Nanobody design against a halobacterial cupin

This site asks a binder to cover a small nonpolar patch while accommodating the acidic and basic side chains around it. It lies on strands and loops of a cupin domain-containing protein from Halobacteria, and the binder is a nanobody (VHH). All structures here are computed, so every effect on binding is a prediction rather than a measurement.

Target sequence: MTLGAPERPMEPPERLAVGDWDDPVNVEQAYDGIERRVLCTDGEVMMVHYTVEESAVFPEHEHDETRQTVYVVKGAVELFGDYQRRLEAGDSFLVGPGVRHGVRGAVEHTELVDTFSPPIEEYAEK

Starting nanobody: QVQLVESGGGLVQVGGSLRLSCVVSGSTFSTALVGWYRQAPGKRREMVADITSRDYPIYAGSVKGRFTISRDNAKKTSYLQMNNVKPEDTGVYYCRLVSKNTYWGQGTQVTVSS

Predicted complex (target, then binder):
Amino acid sequence: MTLGAPERPMEPPERLAVGDWDDPVNVEQAYDGIERRVLCTDGEVMMVHYTVEESAVFPEHEHDETRQTVYVVKGAVELFGDYQRRLEAGDSFLVGPGVRHGVRGAVEHTELVDTFSPPIEEYAEK
Amino acid sequence: QVQLVESGGGLVQVGGSLRLSCVVSGSTFSTALVGWYRQAPGKRREMVADITSRDYPIYAGSVKGRFTISRDNAKKTSYLQMNNVKPEDTGVYYCRLVSKNTYWGQGTQVTVSS
Repeated sequence: MTLGAPERPMEPPERLAVGDWDDPVNVEQAYDGIERRVLCTDGEVMMVHYTVEESAVFPEHEHDETRQTVYVVKGAVELFGDYQRRLEAGDSFLVGPGVRHGVRGAVEHTELVDTFSPPIEEYAEK
Repeated sequence: QVQLVESGGGLVQVGGSLRLSCVVSGSTFSTALVGWYRQAPGKRREMVADITSRDYPIYAGSVKGRFTISRDNAKKTSYLQMNNVKPEDTGVYYCRLVSKNTYWGQGTQVTVSS
């Protein structure tokens, strides 16, 4: 058996997108103390990672059409707006169109994973 | 153009009370998150209280039960009622407004004396 060259890297098939942490769709400071990293998107759904510093704030807002899910990977946030609650690692929420919401960092370091359907296209643009 | 002006600071005895006010101009107030932060010499600035557009307060553990934050959207004003003050409450108190941007006031000194 001759050891050949490594196989070519596989390309994802259509309708599959892989989020590579080191090659995100986009990375930006969304707000003071909040970094947004767009992991993957396909025009129907967008997945995003956030870091949130203590007391940093996503301002209260709403979406016209988008449904958003949020999962707390690490740390804690205060959810506010039309509803108020502290959420810790393992907690989640889903917000539909027209519901006003924001979050503030409740501890030194928080990480969130969000999905948006349909995507918020501005997040993917540099 | 955005201004946050704190007032009401001063000297207060341990166990006493003091009310701080923050008047906001040049920005939308009613949908913003508004709060109070403080800094003592040699310490980092820390959150005291935030209040949401729906009048939901969030307090630091060290002040819960003693301080009350409130807001008056018509006057674009936030209040911090400080009761049963302790020496640890001494510091410069800053108003913070968060909308699309974060804005800070110049601060007002609170000194708790025994």

Numbering runs sequentially along each chain and follows no antibody scheme. Residues belong to the nanobody unless marked as the target's.

1. I58H changes a CDR2 isoleucine that rests against target E78 and R104. Predicted binding is much weaker, and the starting design remains the running best. The variant has no reliable placement on the target. Histidine may be too polar to lie against the carbon stems of these charged side chains.

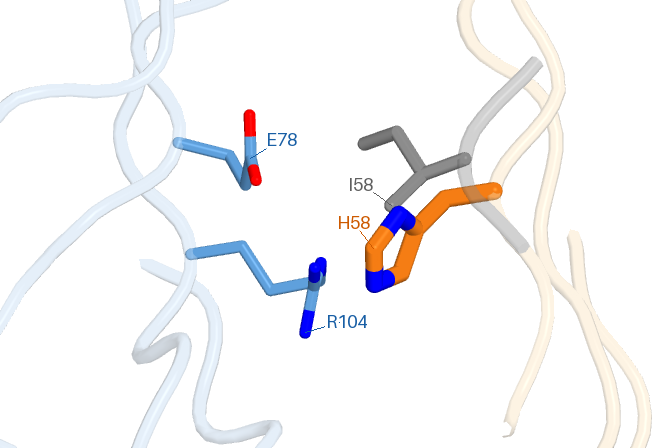
I58H beside target E78 and R104, with the old side chain in gray, the new one in orange and target residues in blue. Each close-up shows one of several predicted models, with close polar atoms joined by dashes; some don't hold up in repeat predictions, and the text doesn't count them.

2. Y56I replaces the CDR2 tyrosine lying against target Q84. Computed binding goes down sharply, and Y56 stays. No dependable complex emerges, possibly because a short, branched side chain cannot cover the glutamine as a flat ring does.

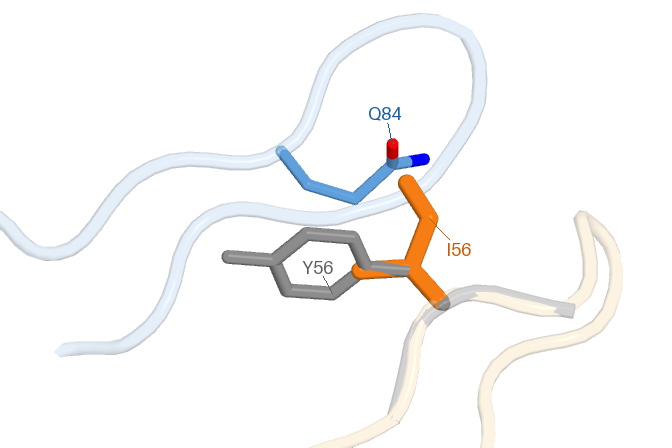
Y56I overlaid on the earlier design's pose, with target Q84.

3. L33M alters the CDR1 leucine that touches target F80. Predicted binding is improved, and this becomes the running best. M33 keeps that contact and also reaches target R104, while T102 in CDR3 gains a hydrogen bond to target D32. The longer, flexible side chain probably fits across more of the surface while staying nonpolar.

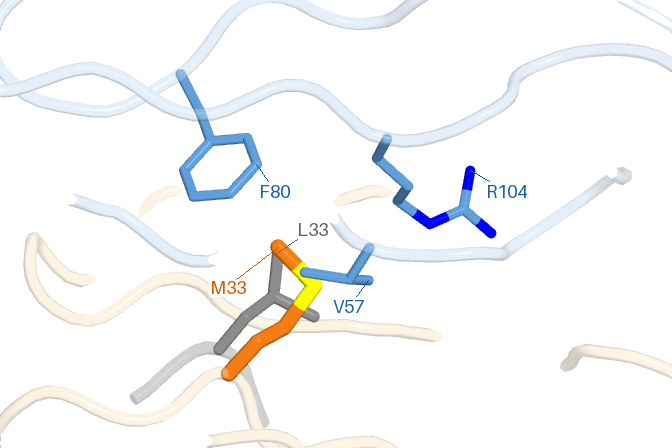
L33M with target V57, F80 and R104.

4. R54D reverses the charge of a CDR2 arginine that forms salt bridges with target E60 and D82 and sits near target R100. The variant scores far below the running best and is dropped. Its binding geometry is uncertain. Placing an acid between two acids likely costs more than is gained by easing repulsion from the target's arginine.

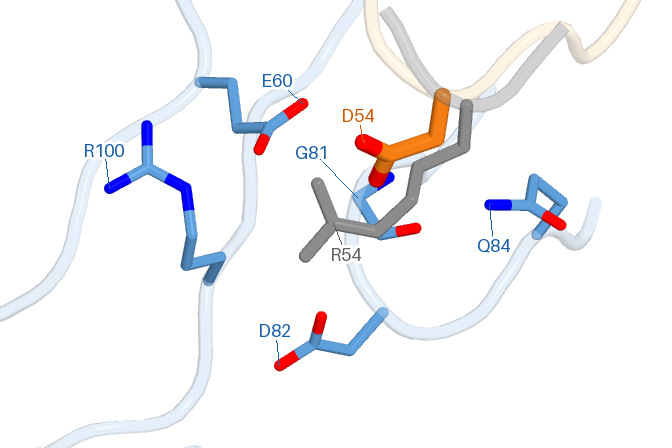
R54D overlaid on the earlier pose, with target E60, G81, D82, Q84 and R100.

5. M33Y puts a ring where methionine contacts target F80 and R104. Predicted binding is weaker, so M33 stays. Tyrosine keeps both partners and adds target V57, but I58 loses touch with target R104, and the T102 hydrogen bond to target D32 disappears. The rigid ring may shift the nanobody enough to loosen contacts elsewhere.

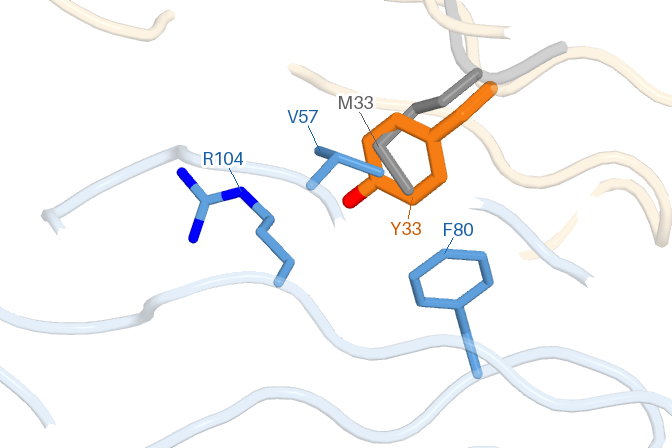
M33Y with target V57, F80 and R104.

6. I58F enlarges the side chain lying on target E78 and R104. Predicted binding is essentially unchanged, and the running best keeps I58. Phenylalanine meets the same two residues. Its tolerance suggests that histidine's difficulty is polarity more than ring shape.

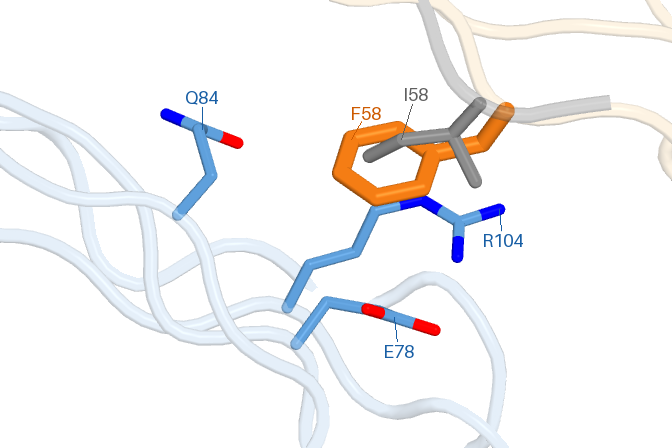
I58F with target E78, Q84 and R104.

7. Y56W swaps the tyrosine against target Q84 for a larger aromatic residue. The variant scores about level with the running best and is not adopted. Tryptophan holds target Q84 and extends to target R85. Either ring seems to supply an adequate flat face, with no evident benefit from the extra reach.

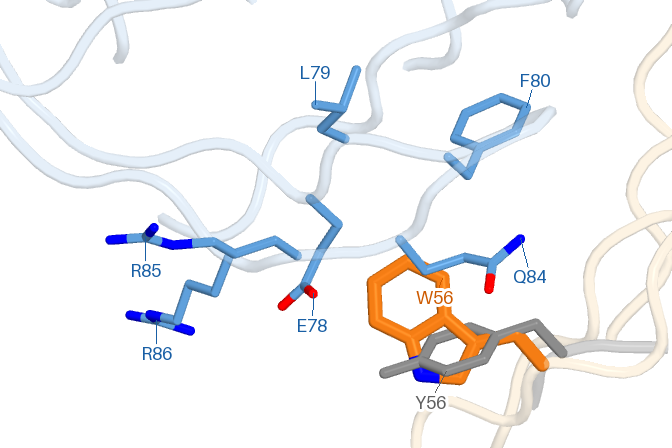
Y56W with target E78, L79, F80, Q84, R85 and R86.

8. D50Y removes the CDR2 aspartate that forms a salt bridge with target R104. The change is predicted to weaken binding greatly, and D50 is retained. The complex cannot be modelled with confidence. Losing the charge pair and crowding the arginine are both plausible causes.

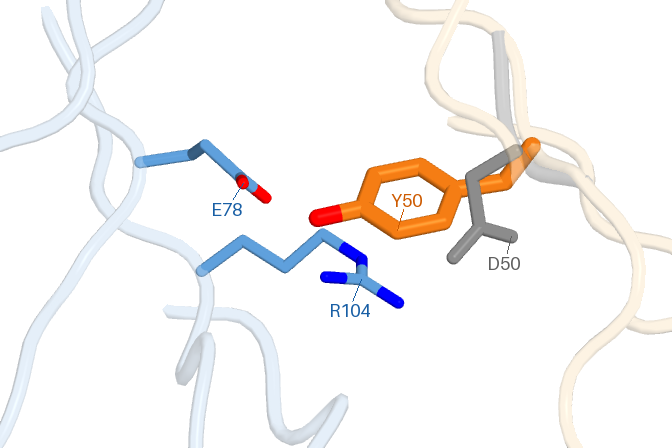
D50Y overlaid on the earlier pose, with target E78 and R104.

9. T102I replaces the threonine that touches target D32 and hydrogen-bonds to it. Predicted binding is greatly reduced, leaving the running best as it is. There is no trustworthy pose to inspect, but isoleucine lacks a hydroxyl and would presumably face the carboxylate with only hydrocarbon.

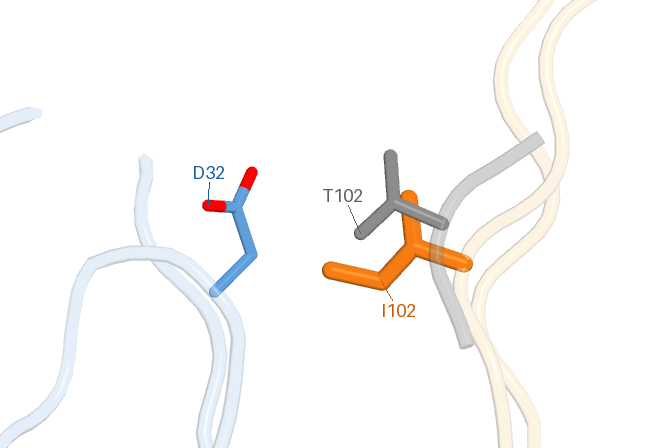
T102I with target D32.

10. D50W+S53D+I58Y changes three CDR2 residues: D50 pairs with target R104, S53 hydrogen-bonds to target E60, and I58 leans on target E78 and R104. Computed binding goes down steeply, and none of the changes is kept. The nanobody finds no clear position. Loss of the salt bridge, as in step 8, could suffice, and a new acid near target E60 may add repulsion, but the effects cannot be separated.

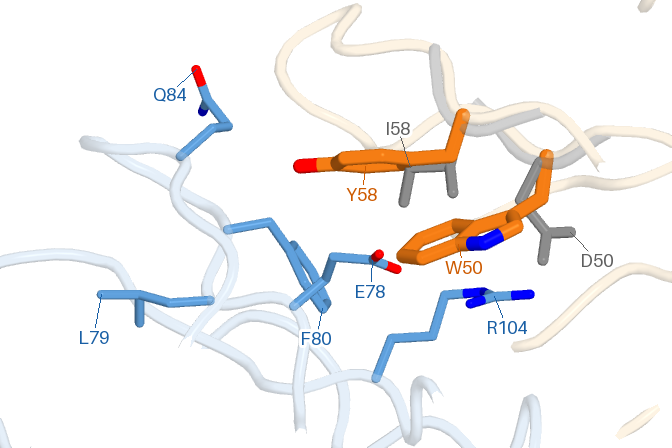
D50W and I58Y overlaid on the earlier pose, with target E78, L79, F80, Q84 and R104.

11. I58Y+V98L+T102Y alters the isoleucine on target E78 and R104, the CDR3 valine on target V57, and the threonine bonded to target D32. This combination scores far below the running best and is set aside. Its contacts cannot be assigned reliably. Replacing T102 is a plausible cause given step 9, although either of the other larger side chains could contribute.

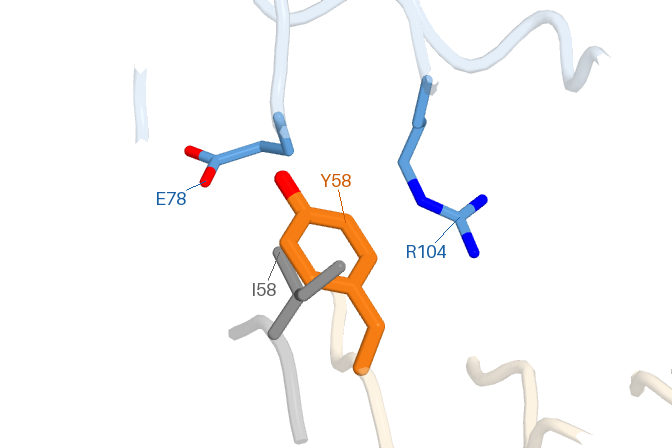
I58Y with target E78 and R104.

12. K100E reverses the charge of a CDR3 lysine that only grazes target Y31. Computed binding holds roughly steady, and the running best keeps K100. Glutamate makes the same glancing contact, so this position is probably too peripheral for its charge to matter much.

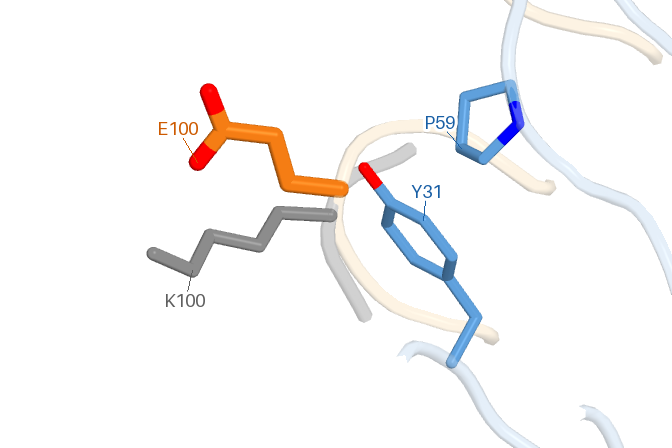
K100E with target Y31 and P59.

13. Y56T trades the ring against target Q84 for a small side chain that also carries a hydroxyl. Predicted binding is far weaker, and the change is discarded. No convincing bound arrangement appears. A hydroxyl this close to the backbone apparently cannot stand in for the ring.

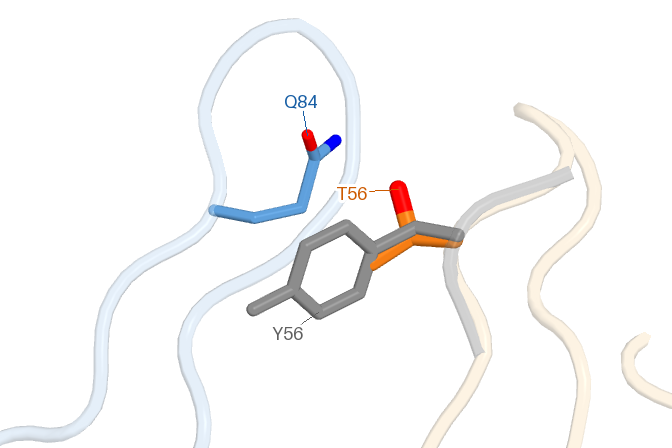
Y56T overlaid on the earlier pose, with target Q84.

14. Y56Q places a flexible amide at the same contact with target Q84. The variant scores far below the running best, so tyrosine remains. The pose is again unresolved. With isoleucine, threonine and glutamine all disfavored and tryptophan tolerated, the likely requirement is a broad aromatic face.

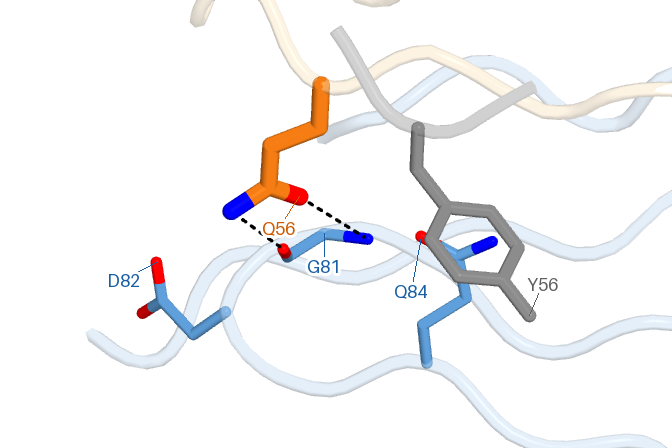
Y56Q with target G81, D82 and Q84.

15. T102N exchanges the threonine bonded to target D32 for another potential hydrogen-bond donor. Computed binding goes down by a wide margin, and T102 stays. The modelled placement is unreliable. Since both isoleucine and asparagine fare badly, the site may need threonine's particular size and hydroxyl position.

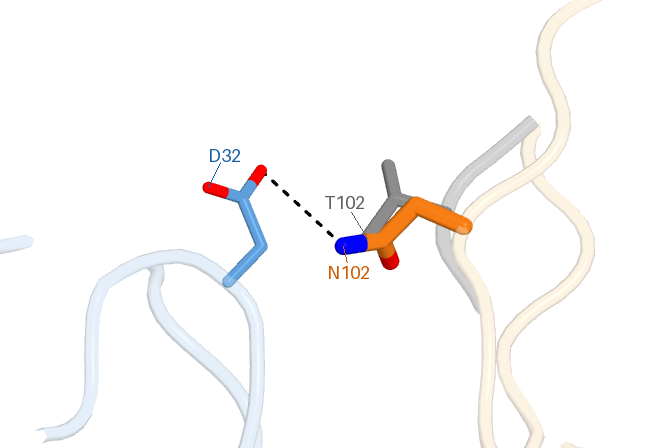
T102N with target D32.

16. S53G+Y56W+K100E changes the serine hydrogen-bonded to target E60, the tyrosine on target Q84 and the lysine brushing target Y31. Predicted binding is stronger, and all three enter the running best. G53 has no consistent contact, W56 rests on target Q84, and E100 still only skims target Y31. R54 gains a hydrogen bond to the backbone of target G81. Glycine may let the loop adjust around R54, and the other two changes are neutral singly. However, S53G is not tested alone, so the gain belongs to the combination.

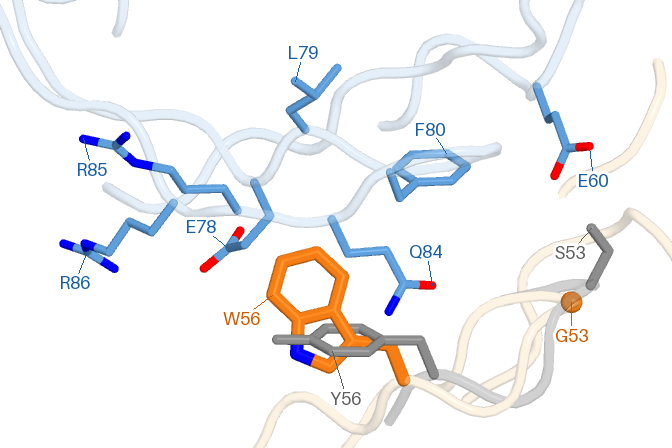
Y56W and S53G with target E60, E78, L79, F80, Q84, R85 and R86.

17. R96E reverses a CDR3 arginine that hydrogen-bonds to the backbone of target S55 and lies close to the like charge of target R104. The change is predicted to weaken binding severely, and R96 is kept. No well-defined complex results. Glutamate cannot replace arginine as a hydrogen-bond donor, which may outweigh any relief of repulsion.

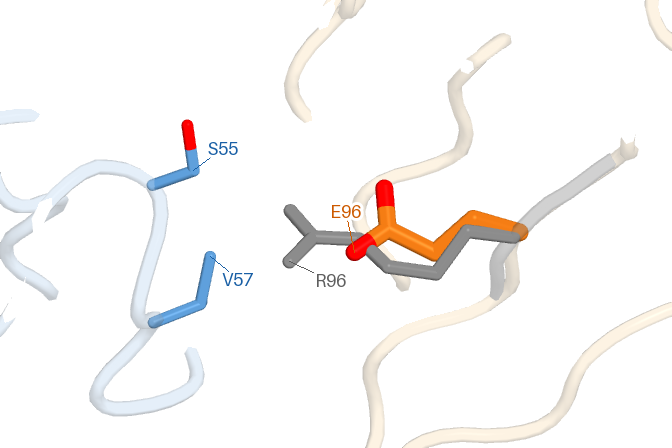
R96E overlaid on the earlier pose, with target S55 and V57.

18. I58F again replaces the isoleucine on target E78 and R104, now alongside G53, W56 and E100. Computed binding goes up, and the change joins the running best. F58 keeps both partners and D50 now also nestles against target R104, while Y37 loses its packing against target S55 and R54 its packing against target D82. These contacts do not clearly explain the difference from step 6. The ring may fit better beside W56 or in a loop adjusted by G53, so a neutral change can be worth revisiting once its neighbors differ.

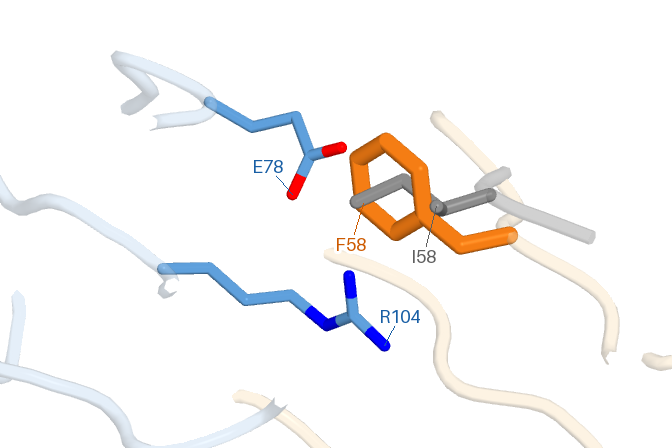
I58F with target E78 and R104.

The overall best design is L33M+S53G+Y56W+I58F+K100E. Its predicted binding is much stronger than that of the starting nanobody, and its interface is modelled with confidence.

Final nanobody: QVQLVESGGGLVQVGGSLRLSCVVSGSTFSTAMVGWYRQAPGKRREMVADITGRDWPFYAGSVKGRFTISRDNAKKTSYLQMNNVKPEDTGVYYCRLVSENTYWGQGTQVTVSS

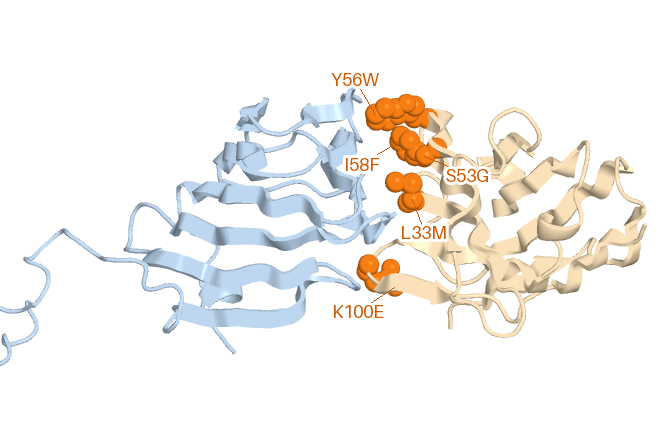
The whole final complex, with the target in pale blue, the nanobody in pale orange and side chains that differ from the start as orange spheres.

The predictions favor a binder that combines fitted nonpolar contacts with specific polar partners. Flexible methionine at position 33 covers target V57, F80 and R104, supported by T52 on target F80 and V98 on target V57. Position 56 needs an aromatic ring against target Q84. Position 58 suits a nonpolar side chain over target E78 and R104, with phenylalanine preferred in the presence of G53, W56 and E100. Position 100 accepts either charge.

The favored polar anchors are D50 with target R104, R54 with target E60 and D82, R96 with the backbone of target S55, and T102 with target D32. The predictions argue against turning either nanobody arginine into an acid, even with a like charge nearby. They also disfavor tyrosine at 33 or 50, histidine at 58, a nonaromatic residue at 56, and isoleucine or asparagine at 102.